Substitutions in a minibinder against thioredoxin

The target is thioredoxin: MTEAIEHVYDVLGSKIENEVEAGKRYFLKLEKNNCGQCLMLGMAIAEYVEDEKSIKVISANIDDPAFTGPTGNRDLFDAVLADDIRAFPTLLLMEGETVLSRHTGVLTEDDLHDIAKGDS

The starting binder is: QSFIEFVLDFALRFARNGDGDVSLEQLEVFKYAFKRLKKRYERSDDEEERRRLRRALVLVAIIYEYFYRRVYR

This is the structural model for those sequences.
Amino acid sequence: MTEAIEHVYDVLGSKIENEVEAGKRYFLKLEKNNCGQCLMLGMAIAEYVEDEKSIKVISANIDDPAFTGPTGNRDLFDAVLADDIRAFPTLLLMEGETVLSRHTGVLTEDDLHDIAKGDS
Amino acid sequence: QSFIEFVLDFALRFARNGDGDVSLEQLEVFKYAFKRLKKRYERSDDEEERRRLRRALVLVAIIYEYFYRRVYR
């Protein structure tokens, strides 16, 4: 289990548990501000979730005060770096706190379908 | 939030020139948005969705042309 995932769950665990049924897979998008590729992936995700209702997409923006400010886990940025996540966006296929696969860059809607099936 | 709403929110923010600068990355974001909107429009048979897509396509095209001229003269 990665340090970044522990910090995400410290802040977003209740949201994940409310939105994602236990034992079901979901996507965790790691993104930042001022990121054109994050916007492009956001468009693909918006299309994906219109068509796919069984898999949720949870976003964690490392520049959000909840993750980098004194009221949240201020160590998320450091944890992301410690886990060698240096490309944004990064999309993780998750099951609970387990990372099943890790993908970077601008993915298409078709890529998201393939990843969710486990084909990549 | 729907795909069209996501694109319109992004496009309107850039149209206001809130943070100013125009870059090649911004052109690529709008080019990407246009391609996705066009593909959706070509396959949609819902009249209301097609109207929303046409409006979004026009907005994105206008902003792209504006940024293109600023980047390439």

All structures and effects described here are computed predictions, plausible but untested by experiment.

1. What happens when the binder takes Phe3Tyr and Arg40Asn? The pair is predicted to be strongly deleterious, so the starting design stays. Binder Phe3, in helix 1, rests against target Met43, Ala46 and Glu47, while Arg40, in helix 2, forms salt bridges with target Glu47 and Glu50. The variant has no reliable placement on the target. Losing a positive charge beside two glutamates is a plausible cause, though the added hydroxyl could also matter.

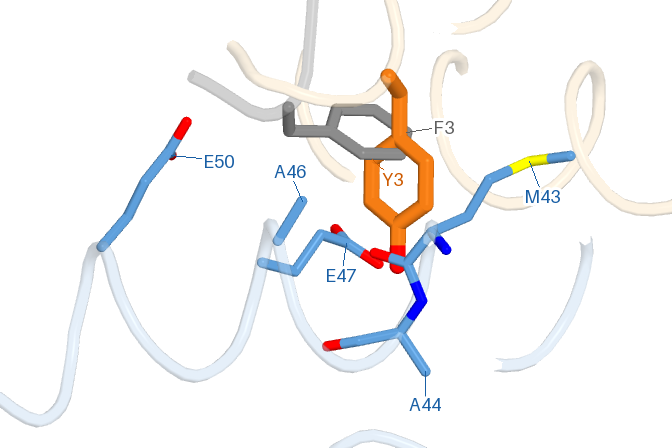
Phe3Tyr overlaid on the earlier pose, with the old side chain gray, the new one orange, and target residues including Met43, Ala46 and Glu47 blue. Here and below, any dashes link polar atoms that lie close in one sampled model; some don't hold up in repeat predictions, and the text doesn't count them.

2. What does Phe6Tyr do on its own? It is expected to enhance affinity and gives the best design so far. In binder helix 1, Phe6 lies against target Gly42 and Met43, and tyrosine keeps both contacts while also reaching Ala46. Glycine leaves an open patch on a helix, which the longer aromatic side chain may cover more fully.

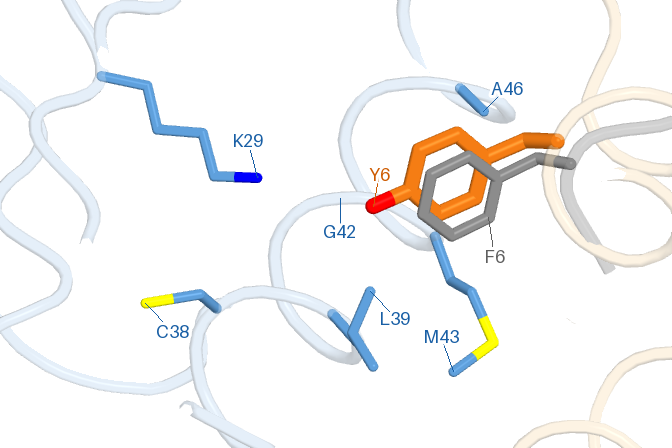
Phe6Tyr beside target Gly42, Met43 and Ala46.

3. How does Ala11Leu fare? The result is a large predicted loss, and alanine stays. Neither side chain at this helix 1 position makes a lasting contact with the target, so the contacts do not explain the outcome. Leucine might crowd the binder's own fold.

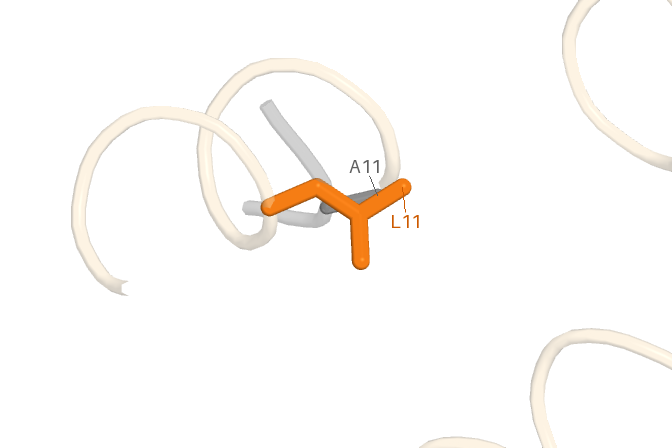
Ala11Leu, with no target residue near enough to be drawn.

4. What follows from Gln1Ile with Tyr6Thr? Affinity is expected to fall sharply, and neither is kept. Binder Gln1, at the start of the chain, only grazes target Ala46 and Val49, whereas Tyr6 covers target Gly42, Met43 and Ala46. How the variant sits is uncertain. Threonine is probably too short to replace the ring, but its effect is not separated from that of Gln1Ile.

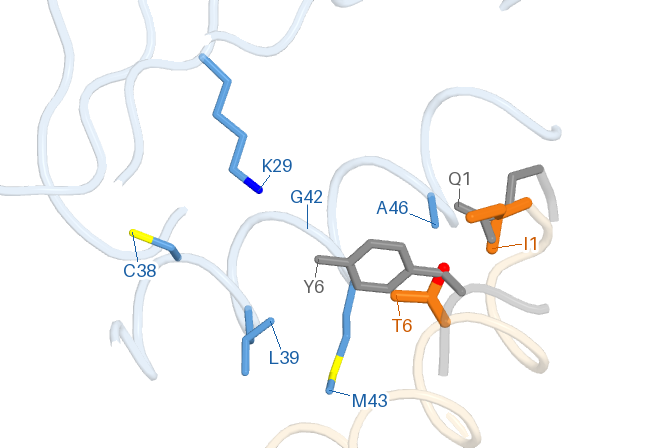
Tyr6Thr and Gln1Ile, shown with target Gly42, Met43 and Ala46.

5. How do Arg36Leu, Lys39Arg and Ile63Val act together? They are predicted to be deleterious and are set aside. In binder helix 2, position 36 trades a salt bridge with target Glu47 for nonpolar contact with Met43, and position 39, previously unengaged, pairs with target Asp110. Binder Tyr32 and Arg40 also gain packing against target Val106 and Glu47, respectively. These contacts do not clearly explain the loss. Position 63, in helix 3, stays off the interface, so any cost there would presumably come through the fold.

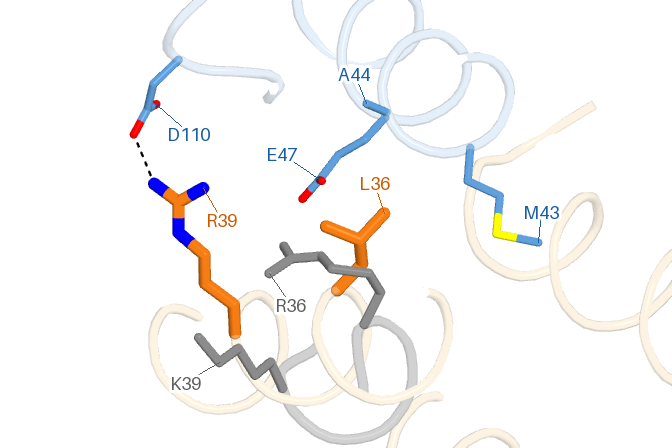
Arg36Leu and Lys39Arg near target Met43, Glu47 and Asp110.

6. What about Tyr32Met with Arg40Asn? A large loss is predicted, leaving the best design so far unchanged. The ring of binder Tyr32, in helix 2, lies on target Met40 and Met43, and binder Arg40 pairs with target Glu47 and Glu50. With both replaced, no dependable complex emerges. Aromatic rings pack well against methionine, so the missing ring, the missing charge or both could be responsible.

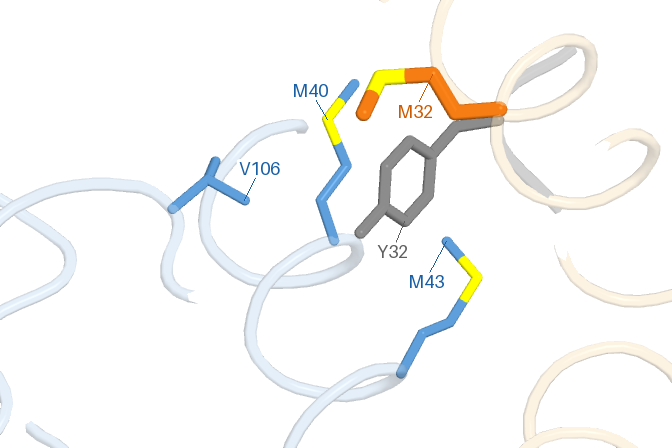
Tyr32Met overlaid on the earlier pose, with target Met40, Met43 and Val106.

7. What is the effect of Ile4Leu, Tyr6Phe and Phe14Ala? These helix 1 substitutions are expected to reduce affinity and are dropped. Binder position 4 loses a faint touch on target Glu50, and position 14 has no stable contact before or after. Phe6 keeps target Gly42 and Met43 but exchanges Ala46 for Leu39. Undoing step 2 probably contributes, although the other two changes may share the cost.

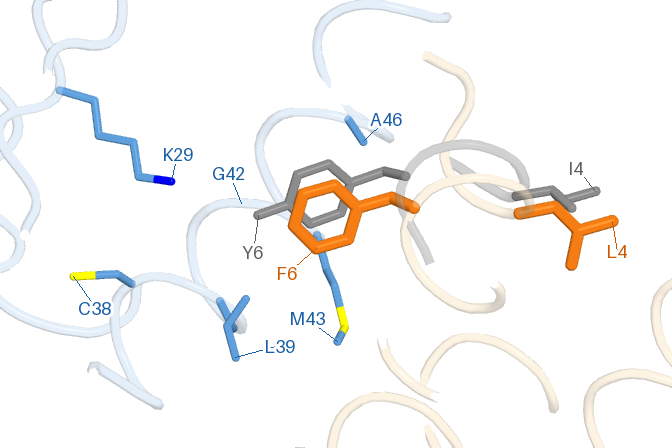
Tyr6Phe and Ile4Leu, shown with target Leu39, Gly42, Met43 and Ala46.

8. Where do Phe3Tyr, Tyr32Val and Arg40His lead? The combination is predicted to be strongly deleterious and is not adopted. It alters the binder's ring beside target Ala46 and Glu47, removes the ring on target Met40 and Met43, and puts a mostly uncharged histidine where arginine paired with target Glu47 and Glu50. The variant cannot be placed with confidence, and no single substitution can be blamed.

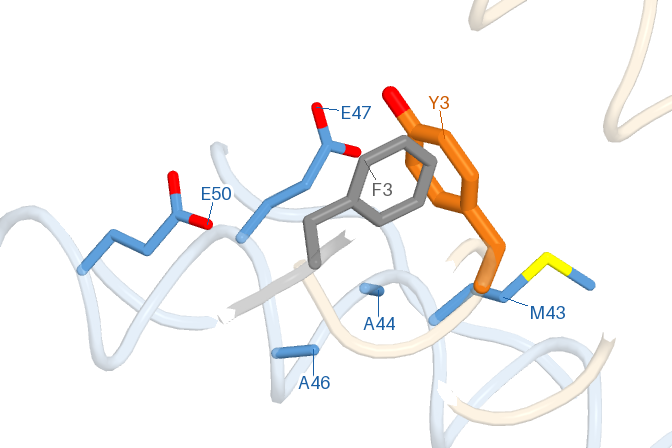
Phe3Tyr overlaid on the earlier pose, near target Ala46, Glu47 and Glu50.

9. What comes of Tyr32Phe, Arg36Leu and Lys39Arg? Together they are predicted to be beneficial, and all three join the best design so far. Binder Phe32 keeps target Met40 and Met43 and adds Val106, Leu36 leaves target Glu47 for Met43, and Arg39 gains a salt bridge to target Asp110. Binder Arg40 now also lies against target Glu47 and pairs with Asp51. On the other hand, binder Phe3 loses target Met43, and binder Glu49 approaches the like charge of target Glu50. Since step 5 shares two of these substitutions, the difference lies in adding Tyr32Phe, keeping Ile63, or both. A ring without a hydroxyl may suit this nonpolar patch better.

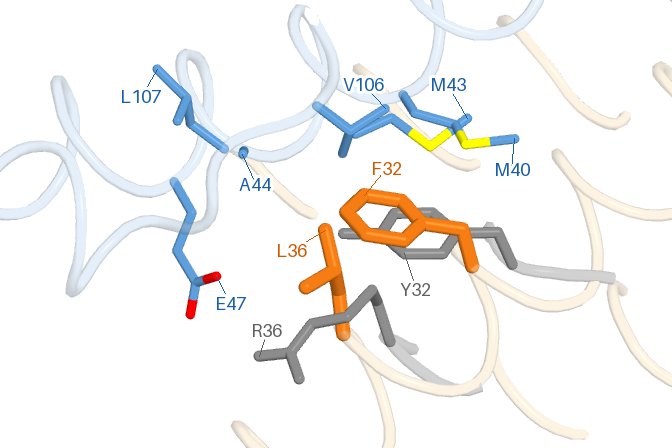
Tyr32Phe and Arg36Leu beside target Met40, Met43, Glu47 and Val106.

10. How does the design respond to Ile4Leu, Phe10Tyr and Leu36Arg? Expected affinity drops steeply, so none is retained. In binder helix 1, Leu4 picks up a glancing contact with target Glu50, and Tyr10 keeps target Leu39 but loses Met43. Binder Arg36 gives up target Met43 for salt bridges with Glu47 and Glu109, while binder Arg40 loses target Asp51. Thinner nonpolar cover on Met43 may outweigh the new charge pairs, even though binder Phe3 returns to it.

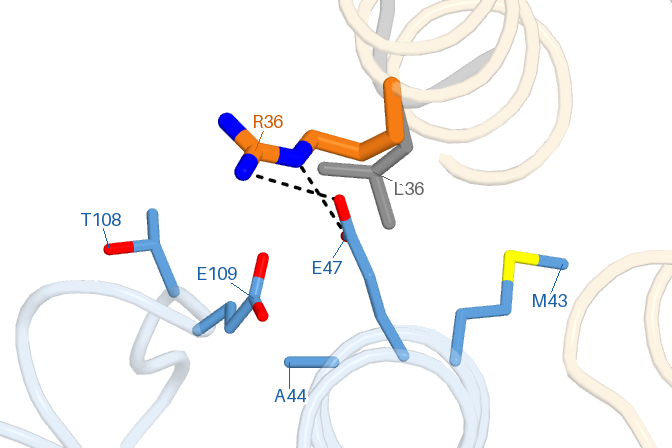
Leu36Arg near target Met43, Glu47 and Glu109.

11. What do Glu25Gln and Val29Trp bring? They bring a predicted loss, and both helix 2 positions stay as they were. Binder Glu25 touches target Gly36 and hydrogen bonds to its backbone, whereas glutamine holds no steady contact. Binder Trp29 meets the same target residues as valine: Gly36, Leu39 and Met40. The extra bulk finds no new partner, and the lost hydrogen bond may account for the decline.

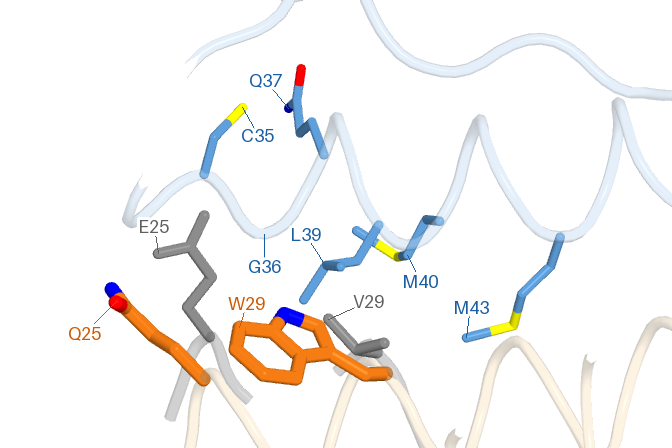
Val29Trp and Glu25Gln beside target Gly36, Leu39 and Met40.

12. What if the binder carries Glu25Asp and Arg40Val? This is expected to reduce affinity greatly, and the pair is discarded. The variant has no trustworthy bound arrangement. Aspartate keeps the charge of Glu25 but may fall short of the target's Gly36 backbone, while valine cannot replace the salt bridges from binder Arg40 to target Glu47, Glu50 and Asp51.

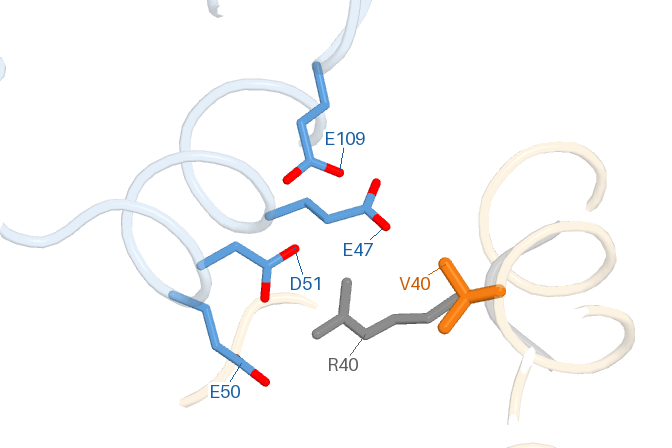
Arg40Val overlaid on the earlier pose, with target Glu47, Glu50 and Asp51.

13. How do Phe32Ile and Arg39Glu play out? They are predicted to be highly deleterious and are not carried forward. The binder loses its ring against target Met40, Met43 and Val106, and the partner of target Asp110 turns negative. The new contacts are too uncertain to read, but poorer packing and charge repulsion are both reasonable explanations.

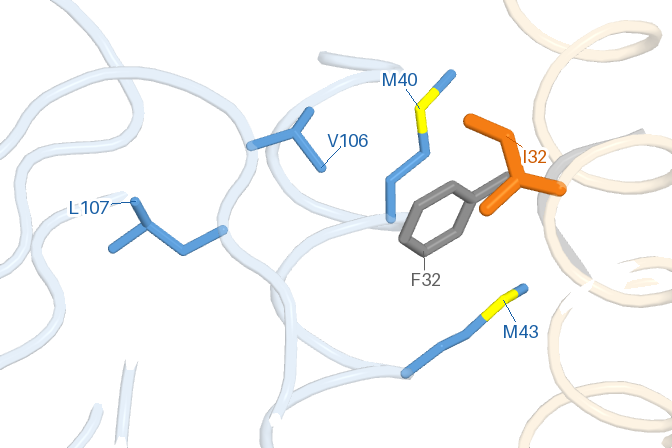
Phe32Ile overlaid on the earlier pose, with target Met40, Met43 and Val106.

14. What results from Phe10Val with Phe14Ile? The pair gives a predicted gain and enters the best design so far. In binder helix 1, Val10 keeps target Leu39 and lets go of Met43, while Ile14 reaches Leu39, which Phe14 did not steadily touch. Binder Glu25 also gains a hydrogen bond to the backbone of target Gln37. Two compact, branched side chains may fit around the leucine better than two rings, though neither substitution is tested alone.

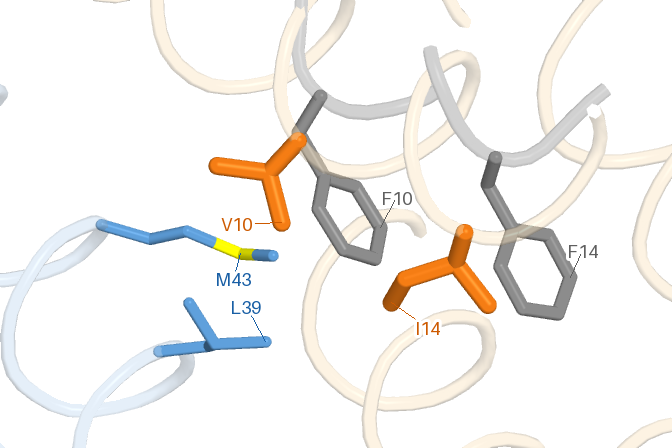
Phe10Val and Phe14Ile beside target Leu39 and Met43.

15. What changes with Ile14Leu, Glu28Ala and Ala33Phe? The predicted loss is large, and all three are left behind. Beforehand, binder Ile14 touches target Leu39, while in helix 2 Glu28 skims target Met40 and Ala33 sits against target Met43. Afterwards, the binder has no well-defined position on the target. A ring may not fit where alanine's methyl group sat, but the other substitutions cloud that reading.

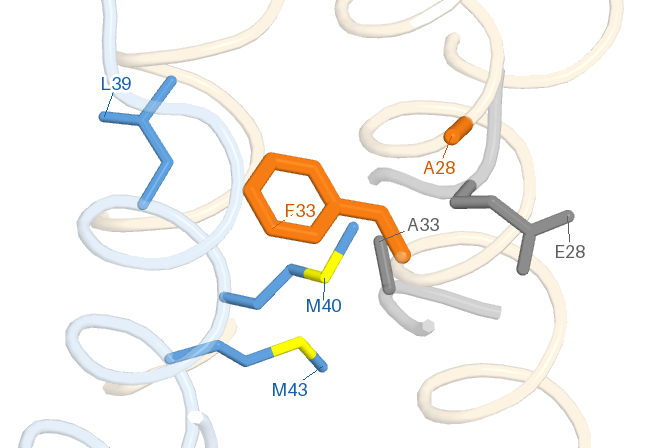
Ala33Phe and Glu28Ala near target Leu39, Met40 and Met43.

16. What does Ala33Lys do by itself? It is predicted to be strongly deleterious, so alanine remains. The small contact between binder Ala33 and target Met43 gives way to a complex that cannot be modelled reliably. Here the cause is a single substitution, which suggests that a long, charged side chain is poorly tolerated in a tight, nonpolar space.

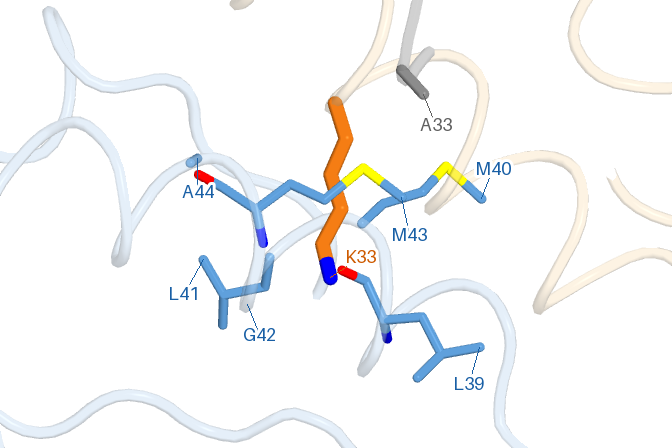
Ala33Lys overlaid on the earlier pose, with target Leu39, Met40 and Met43.

17. How do Val7Ile, Phe32Val and Leu36Val fare? They are expected to reduce affinity substantially, and the best design so far stands. All three original binder residues touch target Met43, with Val7 coming from helix 1, and Phe32 also covers target Met40 and Val106. The variant's placement is unresolved. Shrinking two side chains and enlarging a third may spoil the fit around the methionine.

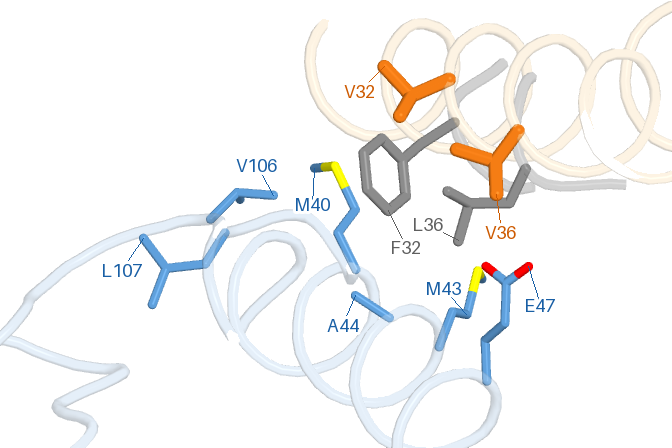
Phe32Val and Leu36Val overlaid on the earlier pose, with target Met40, Met43 and Val106.

The best design overall comes from step 14 and carries Phe6Tyr, Phe10Val, Phe14Ile, Tyr32Phe, Arg36Leu and Lys39Arg. It shows a large predicted gain over the start, with a confidently modelled interface.

Its sequence is: QSFIEYVLDVALRIARNGDGDVSLEQLEVFKFAFKLLKRRYERSDDEEERRRLRRALVLVAIIYEYFYRRVYR

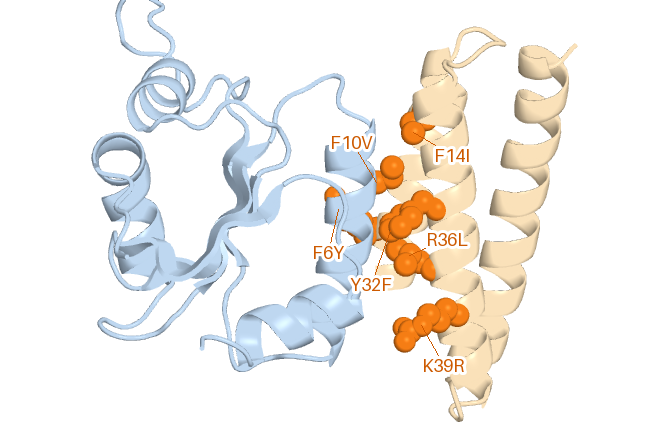
The whole final complex, with the target pale blue, the binder pale orange, and side chains that differ from the start as orange spheres.

The predictions favor a binder that fits nonpolar side chains around target Leu39, Met40 and Met43. On the binder, that means aromatic Phe3 and Tyr6 along the target helix near Ala46, branched Val10 and Ile14 at target Leu39, and Val29 against target Leu39 and Met40. Binder Val7, Phe32, Leu36 and a small Ala33 surround target Met43.

At the edges, the favored contacts are polar. Binder Glu25 hydrogen bonds to the backbone of target Gly36 and Gln37, and three binder arginines meet the target's acids: Arg39 with Asp110, Arg40 with Glu47, Glu50 and Asp51, and Arg43 with Glu109.

The clearest things to avoid are leucine at binder position 11 and lysine at 33, each a large predicted loss alone. Every variant that removes Arg40 or the ring at position 6 or 32 also fares much worse, as does the one that reverses the charge at 39, although those substitutions always come with others.